Side-chain replacements in a minibinder against a Psychromonas MarR family regulator

The target was a MarR family winged helix-turn-helix transcriptional regulator from Psychromonas. Its site comprised helices, strands and adjoining loops, and faced a helical minibinder of 80 residues. All structures and effects on binding described here were computed, not measured.

Target sequence: MPHTQLQFDNFIRLMEKNWSNAFQGLYLLFPRVERIAKNIDSHICKSMSERGLLTSDFHLITAIRRSKSSPPYELKPSELCNYMLFSWGGLTKAMKRLESKGIITRINCDDDKRICMIRLTEQGLDIVDQSVMELQNIQQQLLTGFTAEEIALLDKLLAKLLNNIESRQLP

Starting binder sequence: GLKERAERLEEEMEELVERLREKSKSGRFASNYKELADAAQEALDDFREIKDGASERQIGLYLFIVDLIAAQEKKYDEAQ

Structure prediction before any mutation:
């Protein structure tokens, strides 16, 4: 959308014109990453809304899906916390929604412990696989005009930055 | 039975919220503990609305959520 590009150009122009001392110390990489992330999240949100789901649901079911190389796709709490890439807000509502829609189910341990795992149902697996395929198609479109070398370099540099960020945050 | 299990779960959730709030008052991970405390409070508030008729399935869901939050709390505790 030309609207989005024009807004970032205005951001740069106004920062340089009206707030030049802040602009001189600004790394444009960071506001660009913020806008890119918002736009990618918007695509996920649209795909999920067509299924009566939220972006938080997508992140939860994909975390379960990537836990194993073959079914059943299931996680215990400690494993899930290691795979979550999002905030904790709305967690209860997402879990309730996914269970009520038959997308996840609970697996009890037989050793008198409380619930040990959550698992994607067959219905849940179909939803997550289709959703990821749709996202992959969008990602290919967004990378039109990039060479394979440009994509690899961009990914390498973003990984380096992310490592710096996460090494400060701890666990 | 189910009623007694729901009461114990509510107490466990209350203790979790209190513990996380205390940890959120200061320190390296104060904001992280606050985020967890807020999530635990959301779960507790939600559970209170249904606990008087809670099924085994419902109790189990909240137990999983408690264990998930506690697992992340442990990671912050160990990183201190």
């Amino acid at each position: 959308m030309p609207h989005t590009q024009l807004q970032f150009d205005n951001f740069i122009r106004l920062m340089e014109k009206n707030w030049s001392n802040a602009f001189q110390g600004l790394y444009l990489l960071f506001p660009r990453v913020e806008r890119i992330a918002k736009n990618i999240d918007s695509h996920i949100c649209k795909s999920m809304s067509e299924r009566g789901l939220l972006t938080s649901d997508f992140h939860l079911i994909t975390a379960i899906r990537r836990s194993k190389s073959s079914p059943p796709y299931e996680l215990k709490p400690s494993e899930l916390c290691n795979y979550m890439l999002f905030s904790w807000g709305g967690l209860t509502k997402a879990m309730k929604r996914l269970e009520s829609k038959g997308i996840i189910t609970r697996i009890n341990c037989d050793d008198d412990k409380r619930i040990c795992m959550i698992r994607l149902t067959e219905q849940g697996l179909d939803i997550v696989d289709q959703s990821v395929m749709e996202l992959q198609n969008i990602q290919q479109q967004l990378l039109t005009g990039f060479t394979a070398e440009e994509i690899a370099l961009l990914d390498k540099l973003l990984a380096k930055l992310l490592n710096n960020i996460e090494s400060r945050q701890l666990p | 039975g189910l009623k007694e299990r729901a009461e114990r779960l509510e107490e466990e959730m209350e203790e979790l919220v209190e513990r996380l709030r205390e940890k959120s008052k200061s320190g390296r991970f104060a904001s992280n503990y606050k985020e967890l405390a807020d999530a635990a409070q959301e779960a507790l508030d939600d559970f209170r609305e249904i606990k008087d008729g809670a099924s085994e399935r419902q109790i189990g869901l909240y137990l999983f959520i408690v264990d998930l939050i506690a697992a992340q709390e442990k990671k912050y505790d160990e990183a201190q």

Each step altered the current lead, initially the starting binder, and was compared with it. Step 1, Leu63→Arg/Phe64→Leu/Lys75→Ser, changed a leucine against target Arg114, a phenylalanine nestled among target Pro77, Leu80, Met95, Met117 and Ile118, and a lysine hydrogen-bonded to target Asn82. The variant ranked lower. Binder Leu64 no longer reached target Leu80 or Met117, and binder Glu12 and Asp67 lost their salt bridges to target Arg114. An underfilled pocket or repulsion from the new arginine could have been responsible.

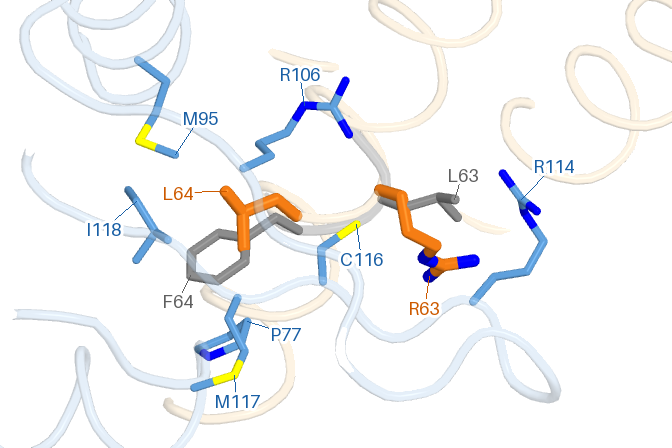
Phe64→Leu/Leu63→Arg near target Pro77, Met95, Arg114 and Ile118, with old side chains gray, new ones orange and target residues blue. Each close-up shows one of several predicted models, with close polar atoms joined by dashes; the description keeps to bonds found in a majority of the models.

In step 2, Phe29→Gln/Glu42→Asn/Ala71→Leu, the original residues respectively touched target Pro171, hydrogen-bonded to the target Gly90 backbone and lay against target Ser78. The combination was predicted to weaken binding. Both new amides lacked stable contacts, while the leucine reached target Pro77 as well as Ser78. Lost aromatic packing or crowding by the leucine may have contributed.

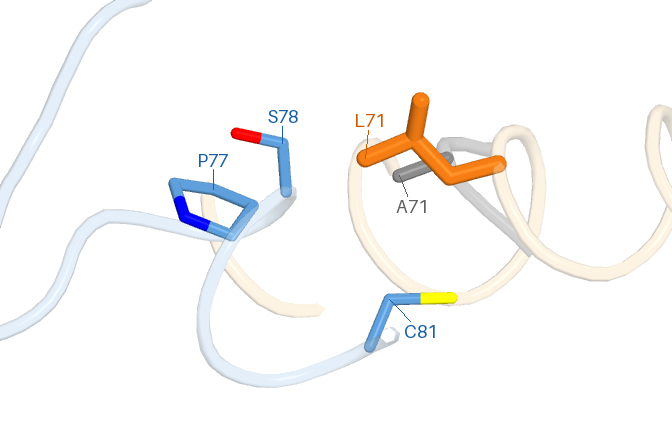
Ala71→Leu beside target Pro77, Ser78 and Cys81.

Step 3, Arg28→Leu/Leu63→Tyr/Gln72→Arg, involved residues that grazed target Leu170 and rested on target Arg114 and Trp88, respectively. The ranking hardly moved, and the current lead was retained. The tyrosine and new arginine preserved their predecessors' packing, and the arginine hydrogen-bonded to the target Cys81 backbone, apparently without net benefit.

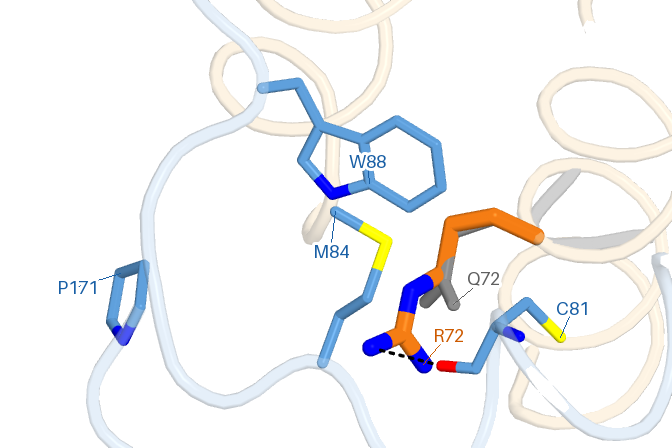
Gln72→Arg with target Cys81, Met84 and Trp88.

Before step 4, Glu42→Leu/Glu56→Asp/Arg57→Gly, binder Glu42 bonded to target Gly90, binder Glu56 skimmed target Arg106, and binder Arg57 paired with target Glu99 close to that arginine. The computed effect was neutral, so nothing was kept. The leucine met target Gly89, and the aspartate formed a salt bridge with target Arg106, perhaps offsetting the lost polar interactions.

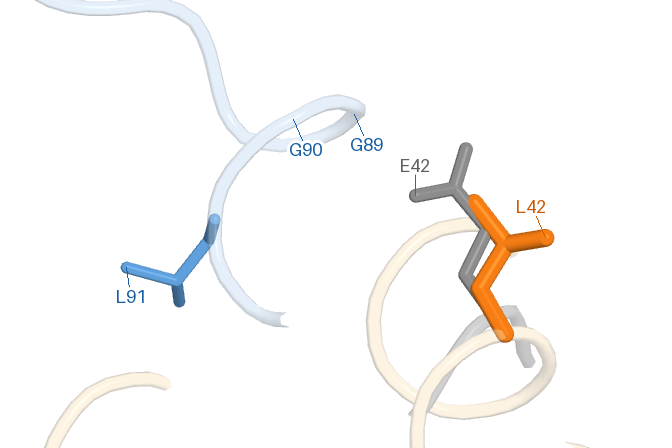
Glu42→Leu alongside target Gly89, Gly90 and Leu91.

Step 5, Ala43→Asn/Leu61→Gln/Gln72→Leu, replaced an alanine near target Thr92, a leucine against target Met95 and Lys96, and a glutamine on target Trp88. A large predicted loss followed. Binder Gln61 turned to target Glu99 and Arg106, while binder Leu72 contacted target Cys81 and Trp88. The glutamine's new hydrogen bond was plausibly poor compensation for nonpolar packing, although its effect was not isolated.

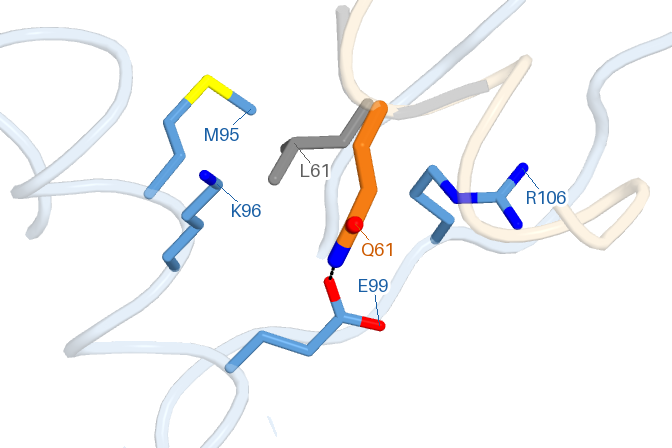
Leu61→Gln among target Met95, Lys96, Glu99 and Arg106.

Step 6, Lys34→Leu/Leu63→Glu/Gln72→Arg, changed a lysine with no lasting target partner and the residues against target Arg114 and Trp88. It was computed to be favorable, and the variant became the current lead. Binder Glu63 lay against target Arg114, and binder Arg72 against target Cys81 and Trp88. Because the same arginine appeared in neutral step 3, acidic charge beside target Arg114 or an indirect effect of binder Leu34 may have made the difference.

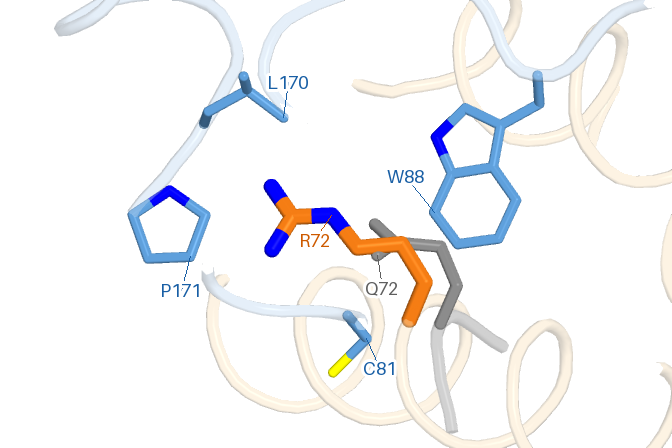
Gln72→Arg near target Cys81, Trp88, Leu170 and Pro171.

In step 7, Asn32→His/Glu56→Tyr/Tyr76→Phe, the outgoing asparagine brushed target Gln169 and Leu170, the glutamate sat near like-charged target Asp111, and the tyrosine touched target Leu170. Predicted binding was essentially unchanged, and the current lead stood. Binder Tyr56 settled against target Asp111, possibly balancing the contacts given up at the other positions.

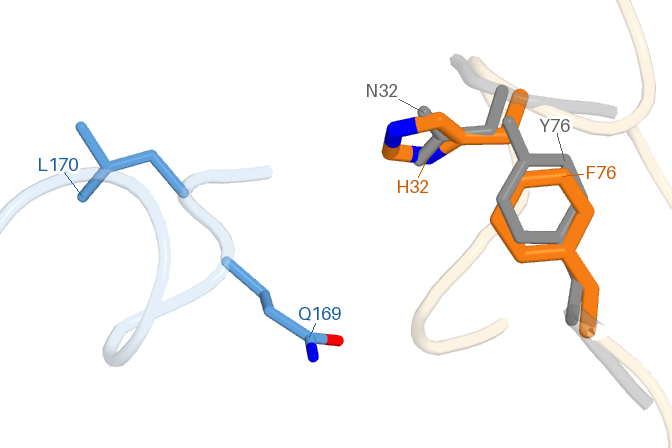
Tyr76→Phe/Asn32→His with target Gln169 and Leu170.

Step 8, Arg57→Ser/Gln58→Glu/Glu63→Tyr, altered the partner of target Glu99, a glutamine at the edge of target Arg106 and the glutamate on target Arg114. The variant ranked level with the current lead and was not adopted. The serine kept a backbone hydrogen bond to target Arg106 and added one from its side chain. Together with reduced charge repulsion, this may have made up for the missing salt bridge.

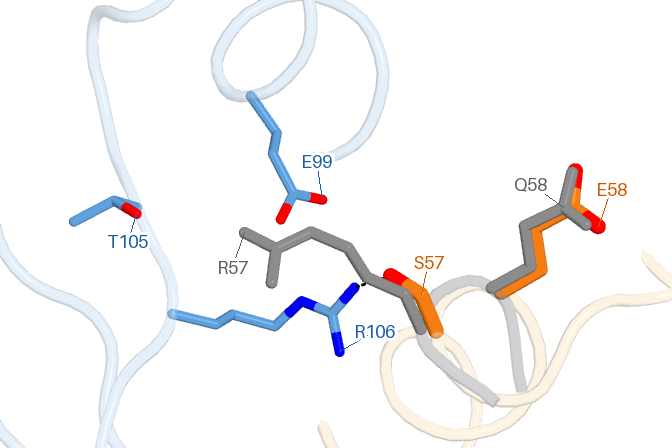
Arg57→Ser/Gln58→Glu beside target Glu99, Thr105 and Arg106.

Step 9, Glu12→Lys/Ala71→Val/Arg72→Gln, involved a glutamate paired with target Arg114, an alanine on target Cys81 and an arginine on target Cys81 and Trp88. It was computed to be strongly unfavorable. The lysine found no stable partner, the valine touched target Ser78 and Cys81, and the glutamine retained only target Trp88. Charge reversal near target Arg114 was a likely cause, perhaps compounded by bulk at binder position 71.

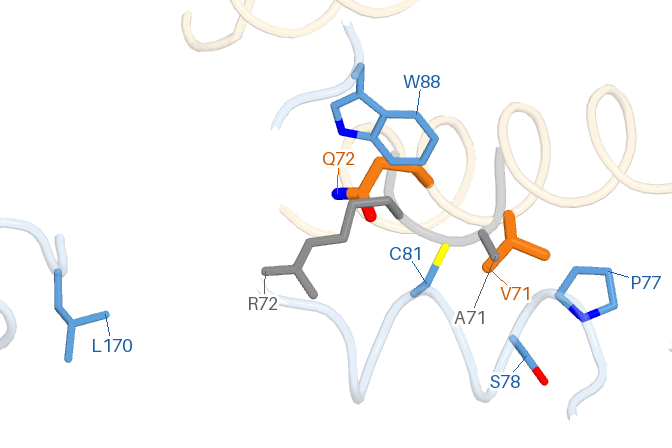
Ala71→Val/Arg72→Gln near target Ser78, Cys81 and Trp88.

Going into step 10, Asp67→Phe/Leu68→Arg/Arg72→Gln, the aspartate paired with target Arg114, the leucine sat among target Pro77, Leu80, Cys81, Met84, Trp88 and Leu91, and the arginine lay on target Cys81 and Trp88. The variant ranked far lower. It could not be placed reliably on the target, so its contacts were unknown. Forcing a charge into a hydrophobic pocket was a plausible cause.

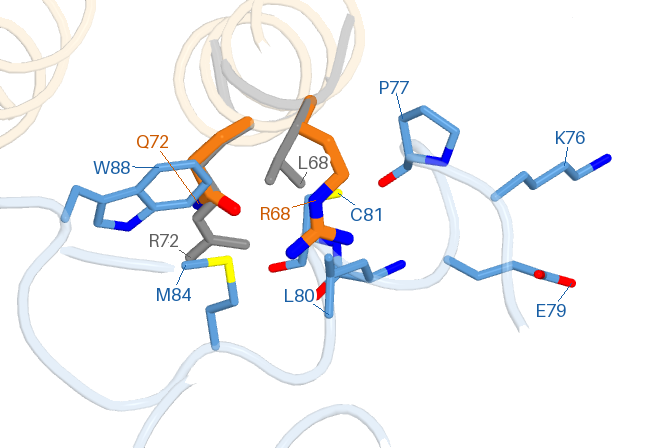
Leu68→Arg/Arg72→Gln superimposed on the earlier design's pose, with target Pro77, Leu80, Cys81, Met84 and Trp88.

Step 11, Glu42→Arg/Glu56→Ala/Tyr62→Gln, replaced the hydrogen-bond partner of target Gly90, the acid near target Asp111 and a tyrosine grazing target Thr92 and Lys96. These replacements were expected to hurt considerably. The new residues made only glancing contacts, and binder Asp46 lost its salt bridge to target Lys96. An arginine may have been poorly suited to this lysine-bearing target helix.

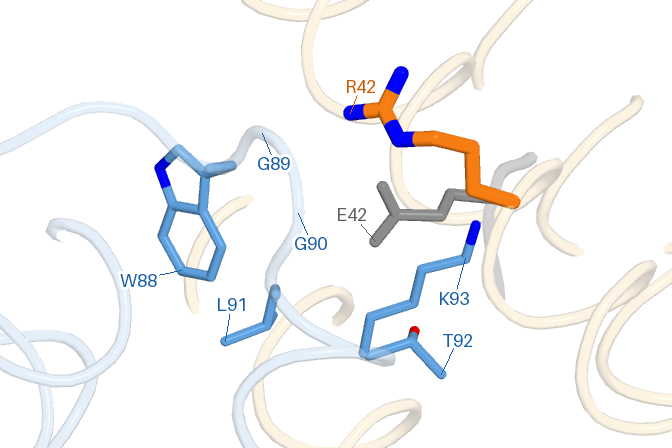
Glu42→Arg alongside target Trp88, Gly89, Gly90 and Lys93.

In step 12, Leu36→Ile/Glu42→Leu/Gly60→Gln, the old residues respectively leaned on target Trp88, bonded to target Gly90 and skimmed target Arg106. The result was a predicted loss. The isoleucine stayed on the tryptophan, the leucine disengaged, and the glutamine reached target Ile115 and hydrogen-bonded to the target Lys113 backbone. These contacts did not readily explain the outcome, since binder Leu42 had been tolerated in step 4.

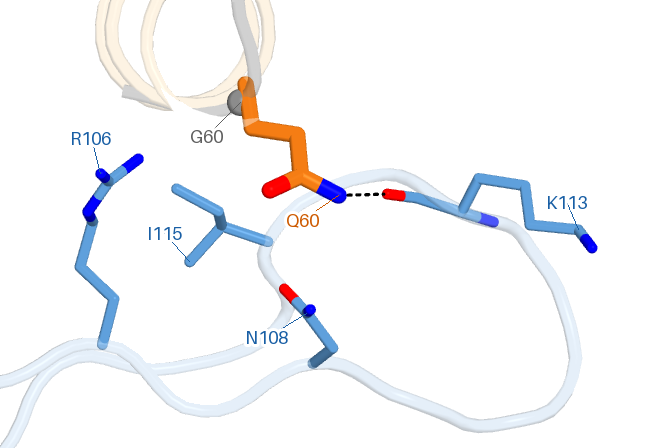
Gly60→Gln with target Arg106, Lys113 and Ile115.

Step 13, Arg5→Asn/Glu35→Met/Arg72→Tyr, changed an arginine brushing target Asp111 and residues resting on target Trp88, whose backbone also hydrogen-bonded to the glutamate. It was predicted to weaken binding substantially. The methionine kept only the packing, the tyrosine touched target Cys81 but left the tryptophan, and binder Glu42 lost its bond to target Gly90. Cumulative loosening around this target loop probably contributed.

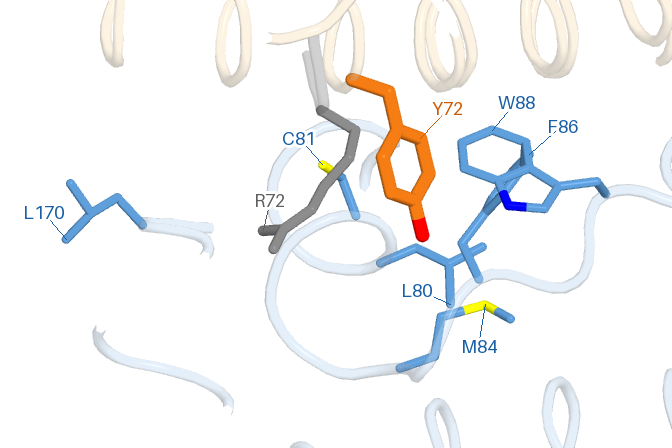
Arg72→Tyr among target Cys81, Met84, Phe86 and Trp88.

Step 14, Ser31→Phe/Asn32→Glu/Glu56→Ala, replaced a serine without stable target contacts, the asparagine near target Gln169 and Leu170, and the glutamate near target Asp111. It gave a predicted gain, and the variant became the current lead. None of the new residues engaged the target persistently, but binder Arg72 now hydrogen-bonded to the backbone of target Cys81 and Met84. Those bonds or relief of acidic repulsion may have helped, although binder Ala56 had not rescued step 11.

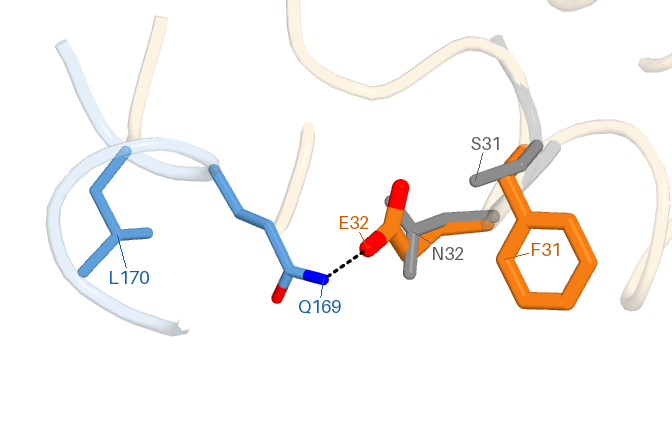
Asn32→Glu/Ser31→Phe with target Gln169 and Leu170.

In step 15, Arg57→Pro/Ile65→Val/Ile69→Val, the arginine had engaged target Glu99 and Arg106, the first isoleucine target Thr92 and Met95, and the second target Trp88. Little change in binding was predicted, and the current lead remained. The proline kept the backbone hydrogen bond to target Arg106, binder Val65 packed loosely, and binder Val69 stayed on the tryptophan. A new salt bridge between binder Arg5 and target Asp111 may have compensated.

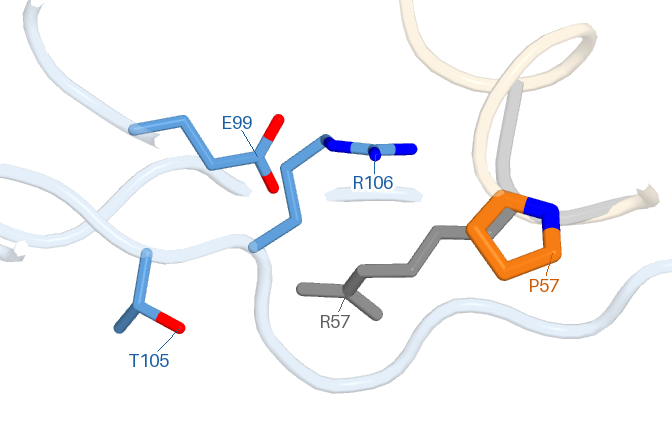
Arg57→Pro beside target Glu99, Thr105 and Arg106.

Step 16, Glu32→Ser/Glu63→Asp/Asp67→Tyr, altered an unengaged glutamate, the glutamate against target Arg114 and the aspartate salt-bridged to it. The variant ranked lower. Binder Asp63 took up a salt bridge with that arginine, and the tyrosine covered target Pro77, Arg114 and Ile115. These contacts seemingly could not substitute for an acid at binder position 67.

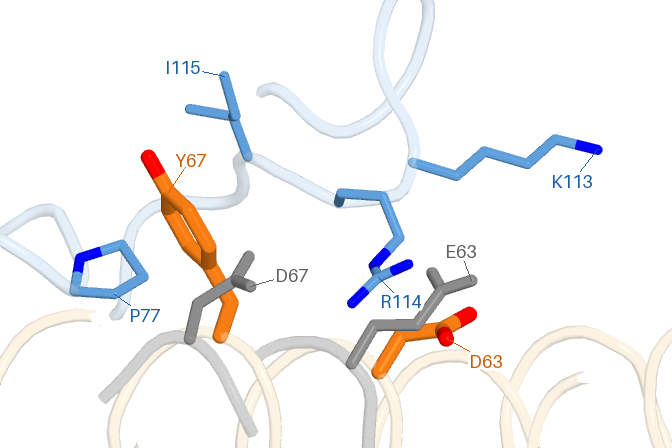
Asp67→Tyr/Glu63→Asp near target Pro77, Arg114 and Ile115.

The best design came from step 14 and ranked far higher than the start. It carried Lys34→Leu/Leu63→Glu/Gln72→Arg together with Ser31→Phe/Asn32→Glu/Glu56→Ala.

Final binder sequence: GLKERAERLEEEMEELVERLREKSKSGRFAFEYLELADAAQEALDDFREIKDGASARQIGLYEFIVDLIAAREKKYDEAQ

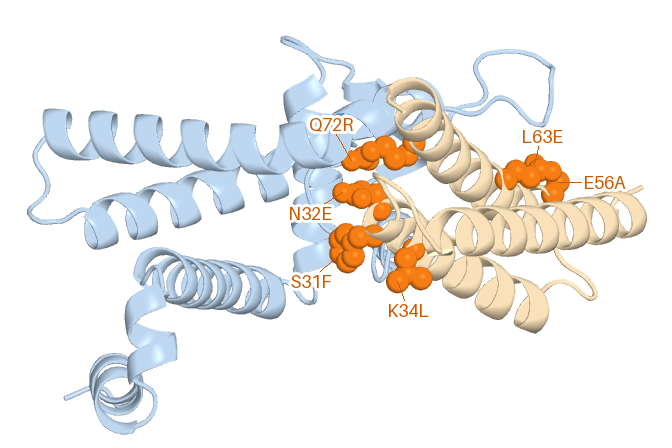
The final complex, with the target pale blue, the binder pale orange and side chains differing from the start as orange spheres.

Because replacements always came in groups, preferences at single positions remained inferences. The predictions favored a hydrophobic center on the binder's third helix: Leu61 against target Met95, aromatic Phe64 between target Pro77, Met95 and Ile118, and Leu68 between target Leu80, Trp88 and Leu91. They also favored surrounding target Trp88 with binder Glu35, Leu36, Ala39, Ile69 and Arg72, the last long enough to donate hydrogen bonds to the nearby target backbone. At the basic rim they favored acids, with binder Glu12, Glu63 and Asp67 around target Arg114, and binder Asp46 facing target Lys93 and Lys96.

Binder positions 56 and 57 accepted varied side chains. Features to avoid in the binder, judging from the lower-ranked variants, were polar or charged residues at 61 and 68, a smaller residue at 64, more bulk at 71, aromatics at 67, and positive charge at 12, 42 or 63.